The site on this bacterial heavy-metal-associated domain protein offers a binder few large side chains to grip. Much of it is glycine, alanine and cysteine, which leaves backbone groups within reach, and charged residues of both signs lie among them. A binder has to cover this surface closely while satisfying the polar groups from which it strips water.

The target sequence is: MQTLELKIDGMTCGGCVNSVSRVLKAQAGVDDAQVELGRAVIRFDPAVTDAGKLRAAVEDAGYAVI

The starting design, a 94-residue minibinder that meets the target with its second and third helices, is: SLEDDIKDFEDSVKELEDAVDKAEKKIDPESPKLKLLIKLFREDIKELKSEIEELKELVDNGDPDAKKKAREVRDAVADIREALRRFKKRHLNQ

Predicted structure:
Amino acid sequence: MQTLELKIDGMTCGGCVNSVSRVLKAQAGVDDAQVELGRAVIRFDPAVTDAGKLRAAVEDAGYAVI
Amino acid sequence: SLEDDIKDFEDSVKELEDAVDKAEKKIDPESPKLKLLIKLFREDIKELKSEIEELKELVDNGDPDAKKKAREVRDAVADIREALRRFKKRHLNQ
């Protein structure tokens, strides 16, 4: 397992935090995602996914990864 | 005024709901990913509606926290609007 921290712009509401959390937890290889305003910490299996795919999943939902 | 702000927020909710409805008609109906993302936007808007109702209660009660809540609602509207704009640009080429 590896840990990735993402800084996310435009995430200032609780609903947005919940949406990003659901998006990340839906990704294959994600064990856990701790999402708070402007920030996500993700535990994932590097044999299954990678930082690029996890960033893309957040961007797919309409949030900018810094 | 806070009452004017509430009217603007409610108008923004209608705008966002209409935009999500239109986006849903344009996504690939066979894409589970895009369908999930549309569902999440609807949940965000539902939460936003709940926050607006809470703001109305604060205003009706003369609660000093009403201004802070209004700023939070304004930020939430802006966040959802921007996320939806990026979603449309990324997936719908708009």

Every structure and every judgment of binding here comes from computation, not experiment. Each variant is made from the best design so far, called the template, and compared with it.

## Variant 1: F41Y and A83N

In the binder's helix 2, Phe41 only grazes target Ala61, while Ala83 in helix 3 rests against target Gly62 and Tyr63. With F41Y and A83N, the design is predicted to bind more tightly, and it becomes the template.

Tyr41 hydrogen-bonds to the backbone of Ala61, and Asn83 to that of target Gly10 while keeping the old packing. Binder Arg86 also gains a salt bridge to target Asp9 and a hydrogen bond to the Gly62 backbone. Satisfying exposed backbone plausibly helps, though the credit cannot be divided between the changes.

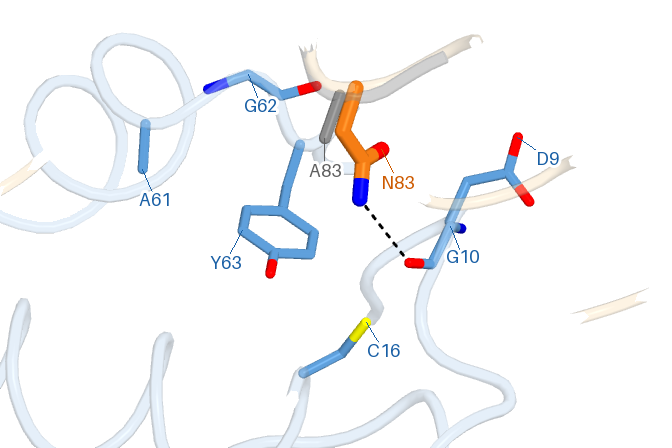
A83N near target Gly10, Gly62 and Tyr63, with the old side chain gray, the new one orange and target residues blue. Here and below, any dashes link polar atoms that lie close in one sampled model; only those that persist from model to model count as bonds in the text.

## Variant 2: K33Y and Y41H

Both changes fall in helix 2. K33Y replaces a lysine paired with target Asp60, and Y41H the tyrosine bonded to the backbone of target Ala61. Together they are predicted to be strongly deleterious.

Tyr33 lies against Asp60 and hydrogen-bonds to it, and His41 keeps the backbone bond. Losing the charge pair, or shrinking the ring at 41, may cost more than these contacts return.

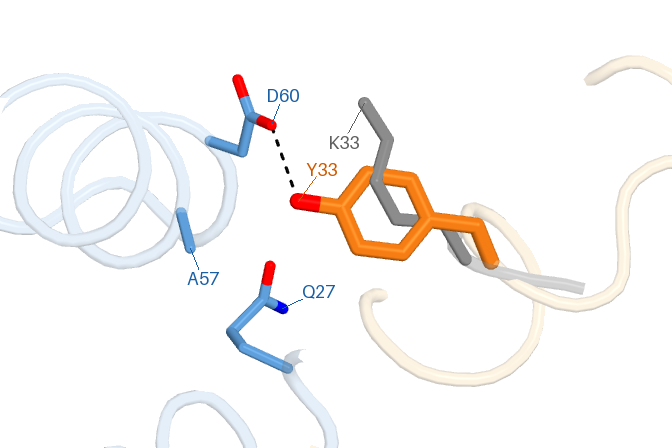
K33Y with target Gln27, Ala57 and Asp60.

## Variant 3: L40E and N83R

Binder Leu40 lies across Ser19 and Arg22 on a target helix, and Asn83 holds the backbone of target Gly10. L40E and N83R put a charge at each position, and the variant is predicted to bind much more weakly.

Glu40 forms a salt bridge with Arg22, but binder Glu43 loses its own. Arg83 hydrogen-bonds to target Ser19 and Tyr63 instead of Gly10. The new polar contacts appear to be a poor exchange for the leucine's nonpolar cover, the backbone bond, or both.

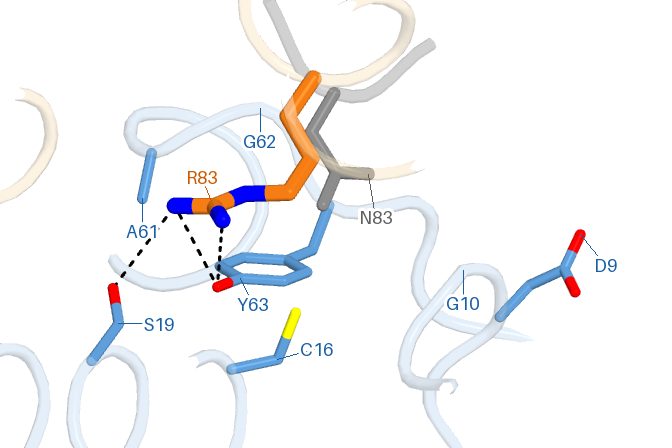
N83R among target Gly10, Ser19, Gly62 and Tyr63.

## Variant 4: L37Y and R90Y

L37Y enlarges a helix 2 leucine that sits against target Asp60 and Ala61. R90Y replaces a helix 3 arginine that forms salt bridges with target Glu59 and Asp60. The pair is predicted to be highly deleterious.

Tyr37 reaches target Val23 and hydrogen-bonds to Asp60, but Tyr90 hardly meets either acid, and binder Arg86 loses its bridge to target Asp9. The missing charge pairs are the likeliest cause, although the bulk at 37 could contribute.

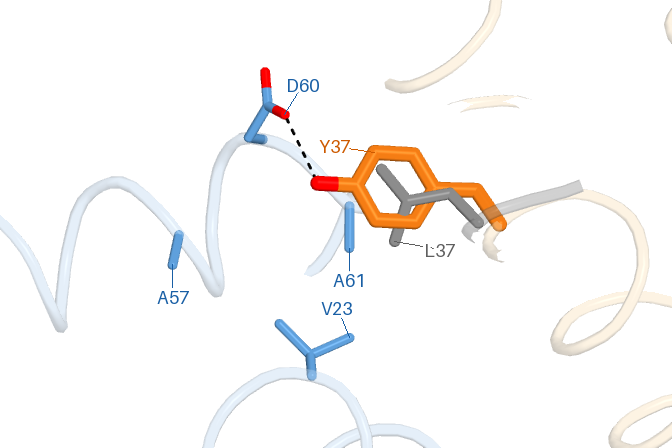
L37Y beside target Val23, Asp60 and Ala61.

## Variant 5: A76E

Ala76 in helix 3 just brushes Thr12 and Cys13 in the target's cysteine-bearing loop. The A76E variant is predicted to bind more weakly.

Glu76 makes fuller contact with Cys13 but finds no salt bridge or hydrogen bond across the interface. It probably pays for partly drying a carboxylate without giving it a partner.

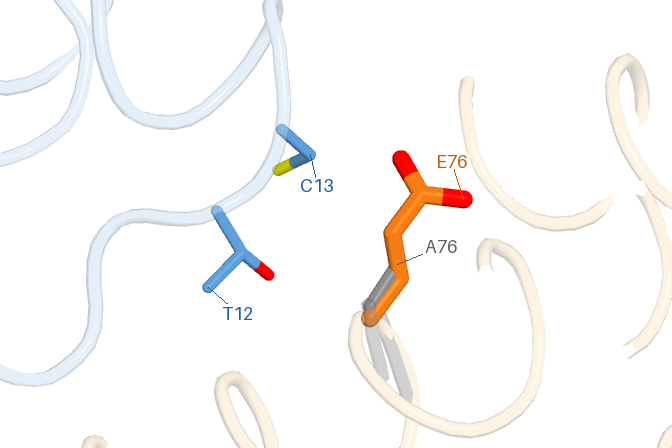
A76E next to target Thr12 and Cys13.

## Variant 6: L40T and D79Q

L40T shortens the leucine covering target Ser19 and Arg22. D79Q alters a helix 3 aspartate that nestles against target Gly10 and Thr12, hydrogen-bonding to the threonine's backbone and side chain. This design is predicted to bind far more weakly.

It cannot be placed reliably on the target, so there are no new contacts to read. Glutamine is longer and uncharged, which could spoil the fit to the loop, while threonine offers less nonpolar surface than leucine. Either might be responsible.

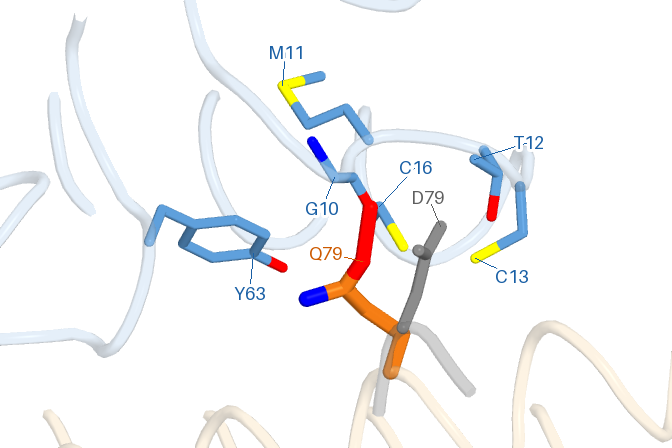
D79Q with target Gly10, Met11, Thr12 and Cys13.

## Variant 7: K39E

Lys39 in helix 2 holds its positive charge near target Arg22, and K39E reverses that charge. The change is predicted to be neutral, so the template keeps its lysine.

Glu39 does form a salt bridge with Arg22. Perhaps water screens this pair, or the arginine, already partnered by binder Glu43, gains little from another acid.

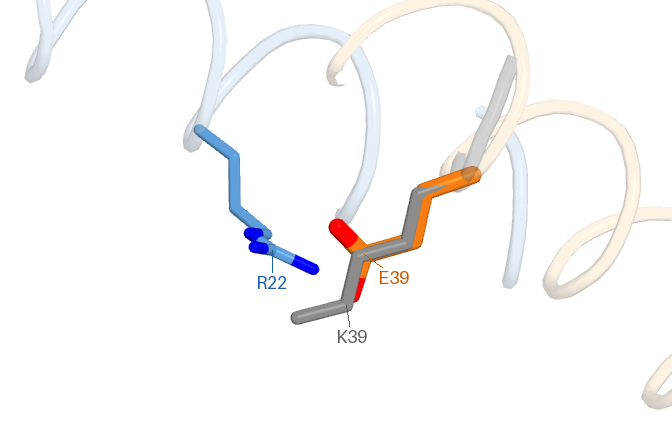
K39E alongside target Arg22.

## Variant 8: R86L

Arg86 in helix 3 pairs with target Asp9, hydrogen-bonds to the backbone of target Gly62, and lies over that glycine and Ala64. R86L is predicted to be strongly deleterious.

Leu86 retains only the packing against Gly62, and binder Asn83 picks up a bond to that backbone. Since the change stands alone, the loss traces to this position, where the arginine's reach and charge seem to matter.

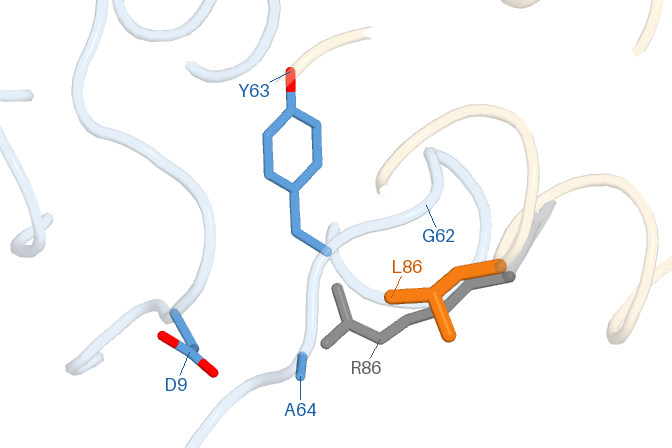
R86L with target Asp9, Gly62 and Ala64.

## Variant 9: L37M and L40T

These neighbouring leucines of helix 2 cover different target patches, Leu37 meeting Asp60 and Ala61, and Leu40 meeting Ser19 and Arg22. Carrying L37M and L40T, the binder is predicted to bind much more weakly.

No dependable model of the complex emerges. Both variants containing Thr40 have now ended this way, which casts suspicion on that short, branched residue, a poor helix former. Each had another change, however, so the case is circumstantial.

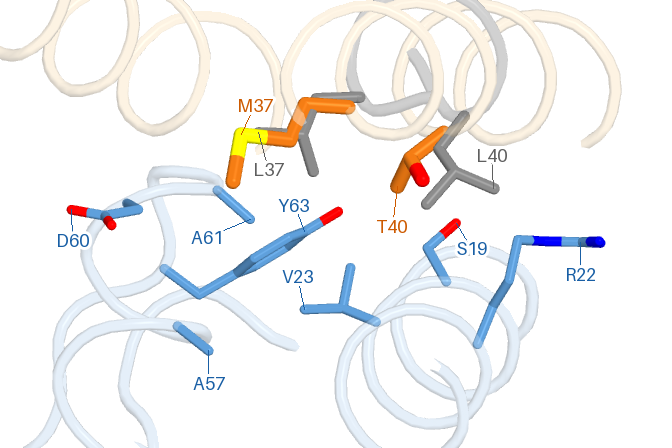
L37M and L40T with target Ser19, Arg22, Asp60 and Ala61.

## Variant 10: R90K

R90K keeps the positive charge of the binder arginine that bridges target Glu59 and Asp60. The variant is predicted to bind more weakly.

Lys90 touches both acids but pairs only with Asp60, and the bridge from binder Arg86 to target Asp9 also goes. A broad guanidinium group can probably span adjacent carboxylates better than lysine's amine can.

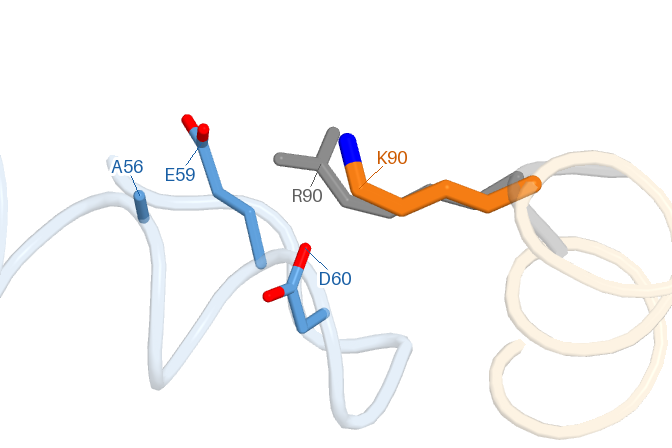
R90K near target Ala56, Glu59 and Asp60.

## Variant 11: D44L

Asp44 in helix 2 hydrogen-bonds to target Ser19, and D44L substitutes a nonpolar side chain of similar shape. The change is predicted to be beneficial and joins the template.

Leu44 settles against target Gly15 and Cys16, whose small size leaves a surface that a leucine can cover. That packing, with no carboxylate to desolvate, apparently outweighs losing both the Ser19 bond and the bond from binder Arg86 to the target's Gly62 backbone.

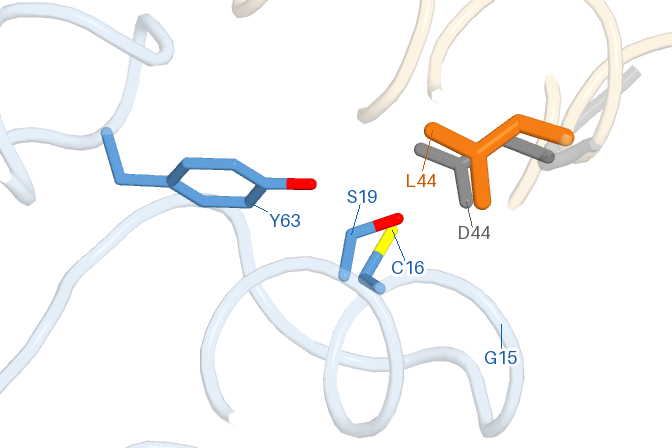
D44L with target Gly15, Cys16 and Ser19.

## Variant 12: L36F and E47R

In helix 2, Leu36 has no consistent contact with the target, while Glu47 hydrogen-bonds to the backbone of target Gly15. L36F and E47R give a design that is predicted to bind more tightly, and both are carried forward.

Phe36 reaches target Arg22 and Val23, and Arg47 stretches over target Gly14 and Gly15. The gain may come from wider coverage at either end of this helical face, or at both.

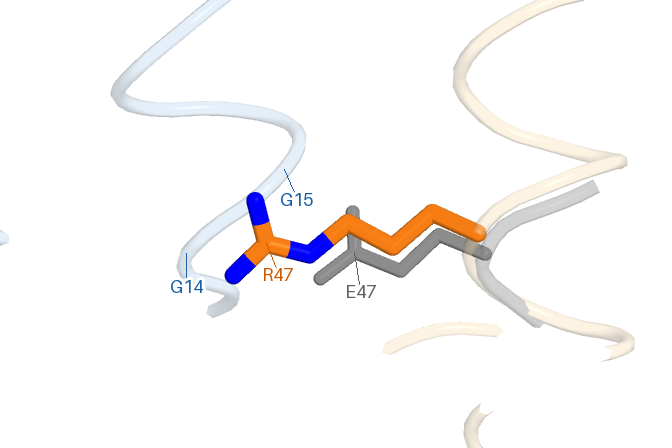
E47R beside target Gly14 and Gly15.

## Variant 13: R90H

In the new template, Arg90 still pairs with target Glu59 and Asp60. R90H is predicted to be severely deleterious.

His90 manages only a hydrogen bond to the Glu59 backbone, and binder Arg47 and Arg86 each lose some packing. Histidine is short and mostly uncharged, so the result fits the lysine and tyrosine variants in suggesting that these acids need a long cation.

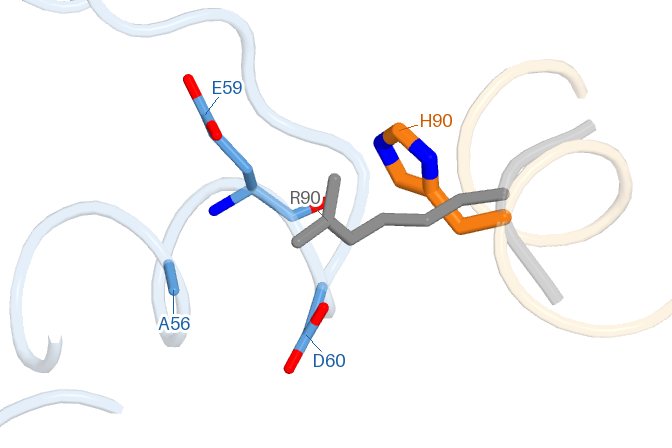
R90H with target Ala56, Glu59 and Asp60.

## Variant 14: L44A and D79L

L44A trims the leucine over target Gly15 and Cys16. D79L replaces the aspartate that now hydrogen-bonds to the backbone of target Thr12 and Cys13 and to the threonine's hydroxyl. The resulting binder is predicted to bind far more weakly.

Its position on the target is too uncertain to assign contacts. Leucine cannot make the aspartate's hydrogen bonds, and variant 6 fared similarly without Asp79, but reduced packing at 44 may share the blame.

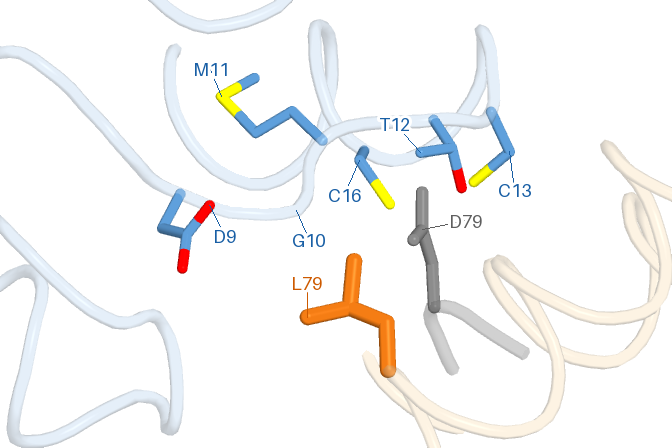
D79L with target Gly10, Thr12 and Cys13.

## Variant 15: E43D

Glu43 in helix 2 forms a salt bridge with target Arg22, and E43D shortens it by a methylene. This is predicted to be neutral, and glutamate stays.

Asp43 keeps the bridge, although binder Leu40 slips away from target Ser19. The flexible arginine can presumably accommodate either acid.

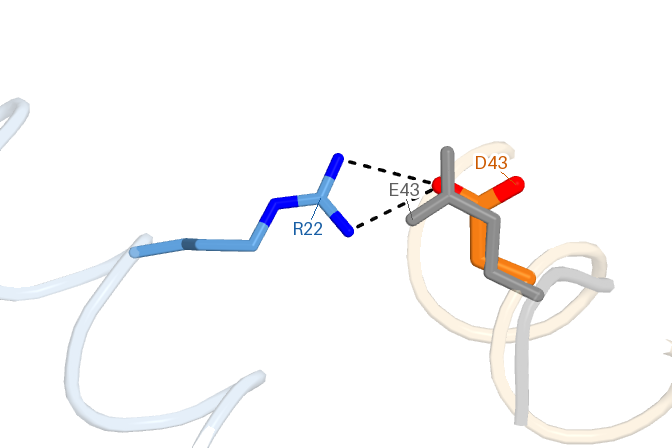
E43D next to target Arg22.

## Variant 16: R47M and A76L

Binder Arg47 covers target Gly14 and Gly15, and Ala76 sits against target Cys13. With R47M and A76L making both positions more hydrophobic, the design is predicted to bind more weakly.

Met47 contacts only Gly15, and Leu76 finds no partner beyond Cys13. Taken with A76E, this hints at limited room at 76, though the lost cover of Gly14 could equally matter.

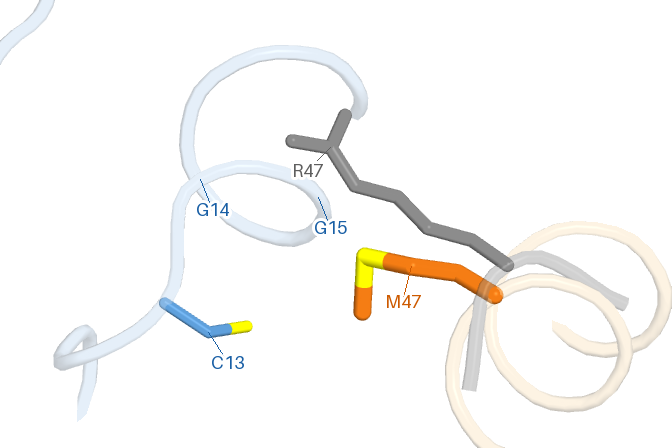
R47M near target Cys13, Gly14 and Gly15.

## Variant 17: F87I

Phe87 in helix 3 makes only glancing contact with target Asp60, Ala61 and Gly62. F87I is predicted to be strongly deleterious.

Ile87 actually sits more firmly against Ala61 and Gly62, and binder Arg86 regains its Gly62 backbone bond, while binder Leu37 loses touch with Asp60. These contacts do not explain so large a loss. The ring may help support the binder's own helices, but that is conjecture.

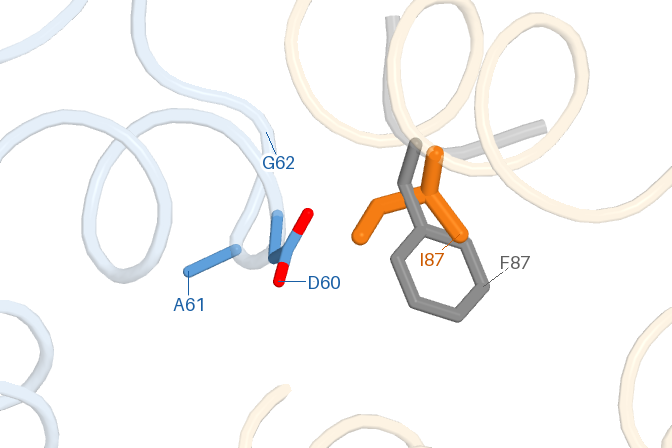
F87I with target Asp60, Ala61 and Gly62.

## Variant 18: D75N and N83A

In helix 3, D75N neutralizes an aspartate at the fringe of target Thr12. N83A removes the amide that hydrogen-bonds to the target's Gly10 backbone and, in this template, to Tyr63. The variant is predicted to bind more weakly.

Asn75 remains marginal, while Ala83 keeps its packing against target Gly62 and Tyr63 without the hydrogen bonds. Their loss is the more natural explanation and agrees with variant 1, although neither variant isolates position 83.

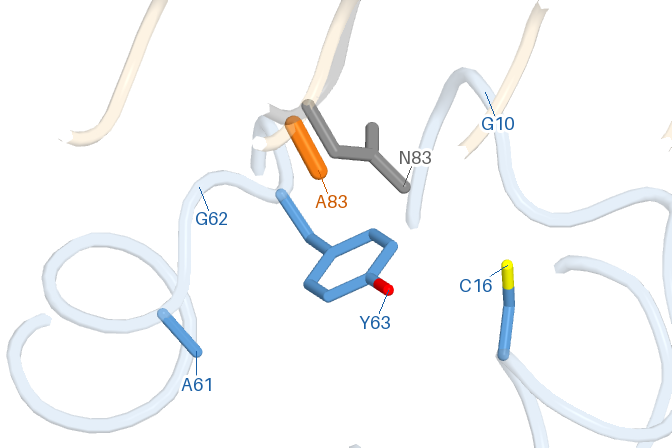
N83A among target Gly10, Gly62 and Tyr63.

## The best design and what the target favors

The best design is variant 12, which carries L36F, F41Y, D44L, E47R and A83N. It is predicted to bind much more tightly than the starting design, and its interface is modelled with confidence.

Its sequence is: SLEDDIKDFEDSVKELEDAVDKAEKKIDPESPKLKFLIKLYRELIKRLKSEIEELKELVDNGDPDAKKKAREVRDAVADIRENLRRFKKRHLNQ

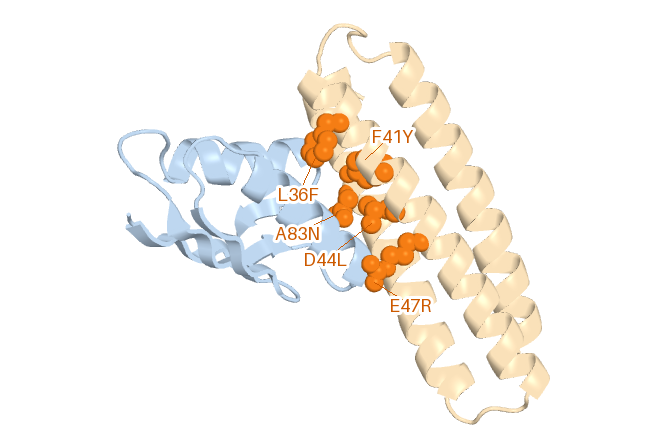
The final complex, with the target pale blue, the binder pale orange and side chains that differ from the start as orange spheres.

The predictions favor long cations facing the target's acids: Arg86 for Asp9, and Arg90 for Glu59 and Asp60, with binder Lys33 also pairing with Asp60. Single changes support both arginines, and at 90 even lysine falls short. They also support binder Phe87, despite its slight contact, and leucine over aspartate at 44, against target Gly15 and Cys16.

Evidence from paired changes is less direct. It favors nonpolar cover from binder Phe36, Leu37 and Leu40, with Arg47 lying over the target's glycines. Where the target offers backbone groups, it favors well-placed polar side chains: binder Asp79 at Thr12 and Cys13, Asn83 at Gly10, and Tyr41 at Ala61.

Position 76 appears best kept small and uncharged, and adjusting the charged residues at 39 and 43 around target Arg22 makes little predicted difference. The changes to avoid are those that give up the arginine salt bridges, disturb Asp79 or make Leu40 polar, even when new contacts appear in exchange.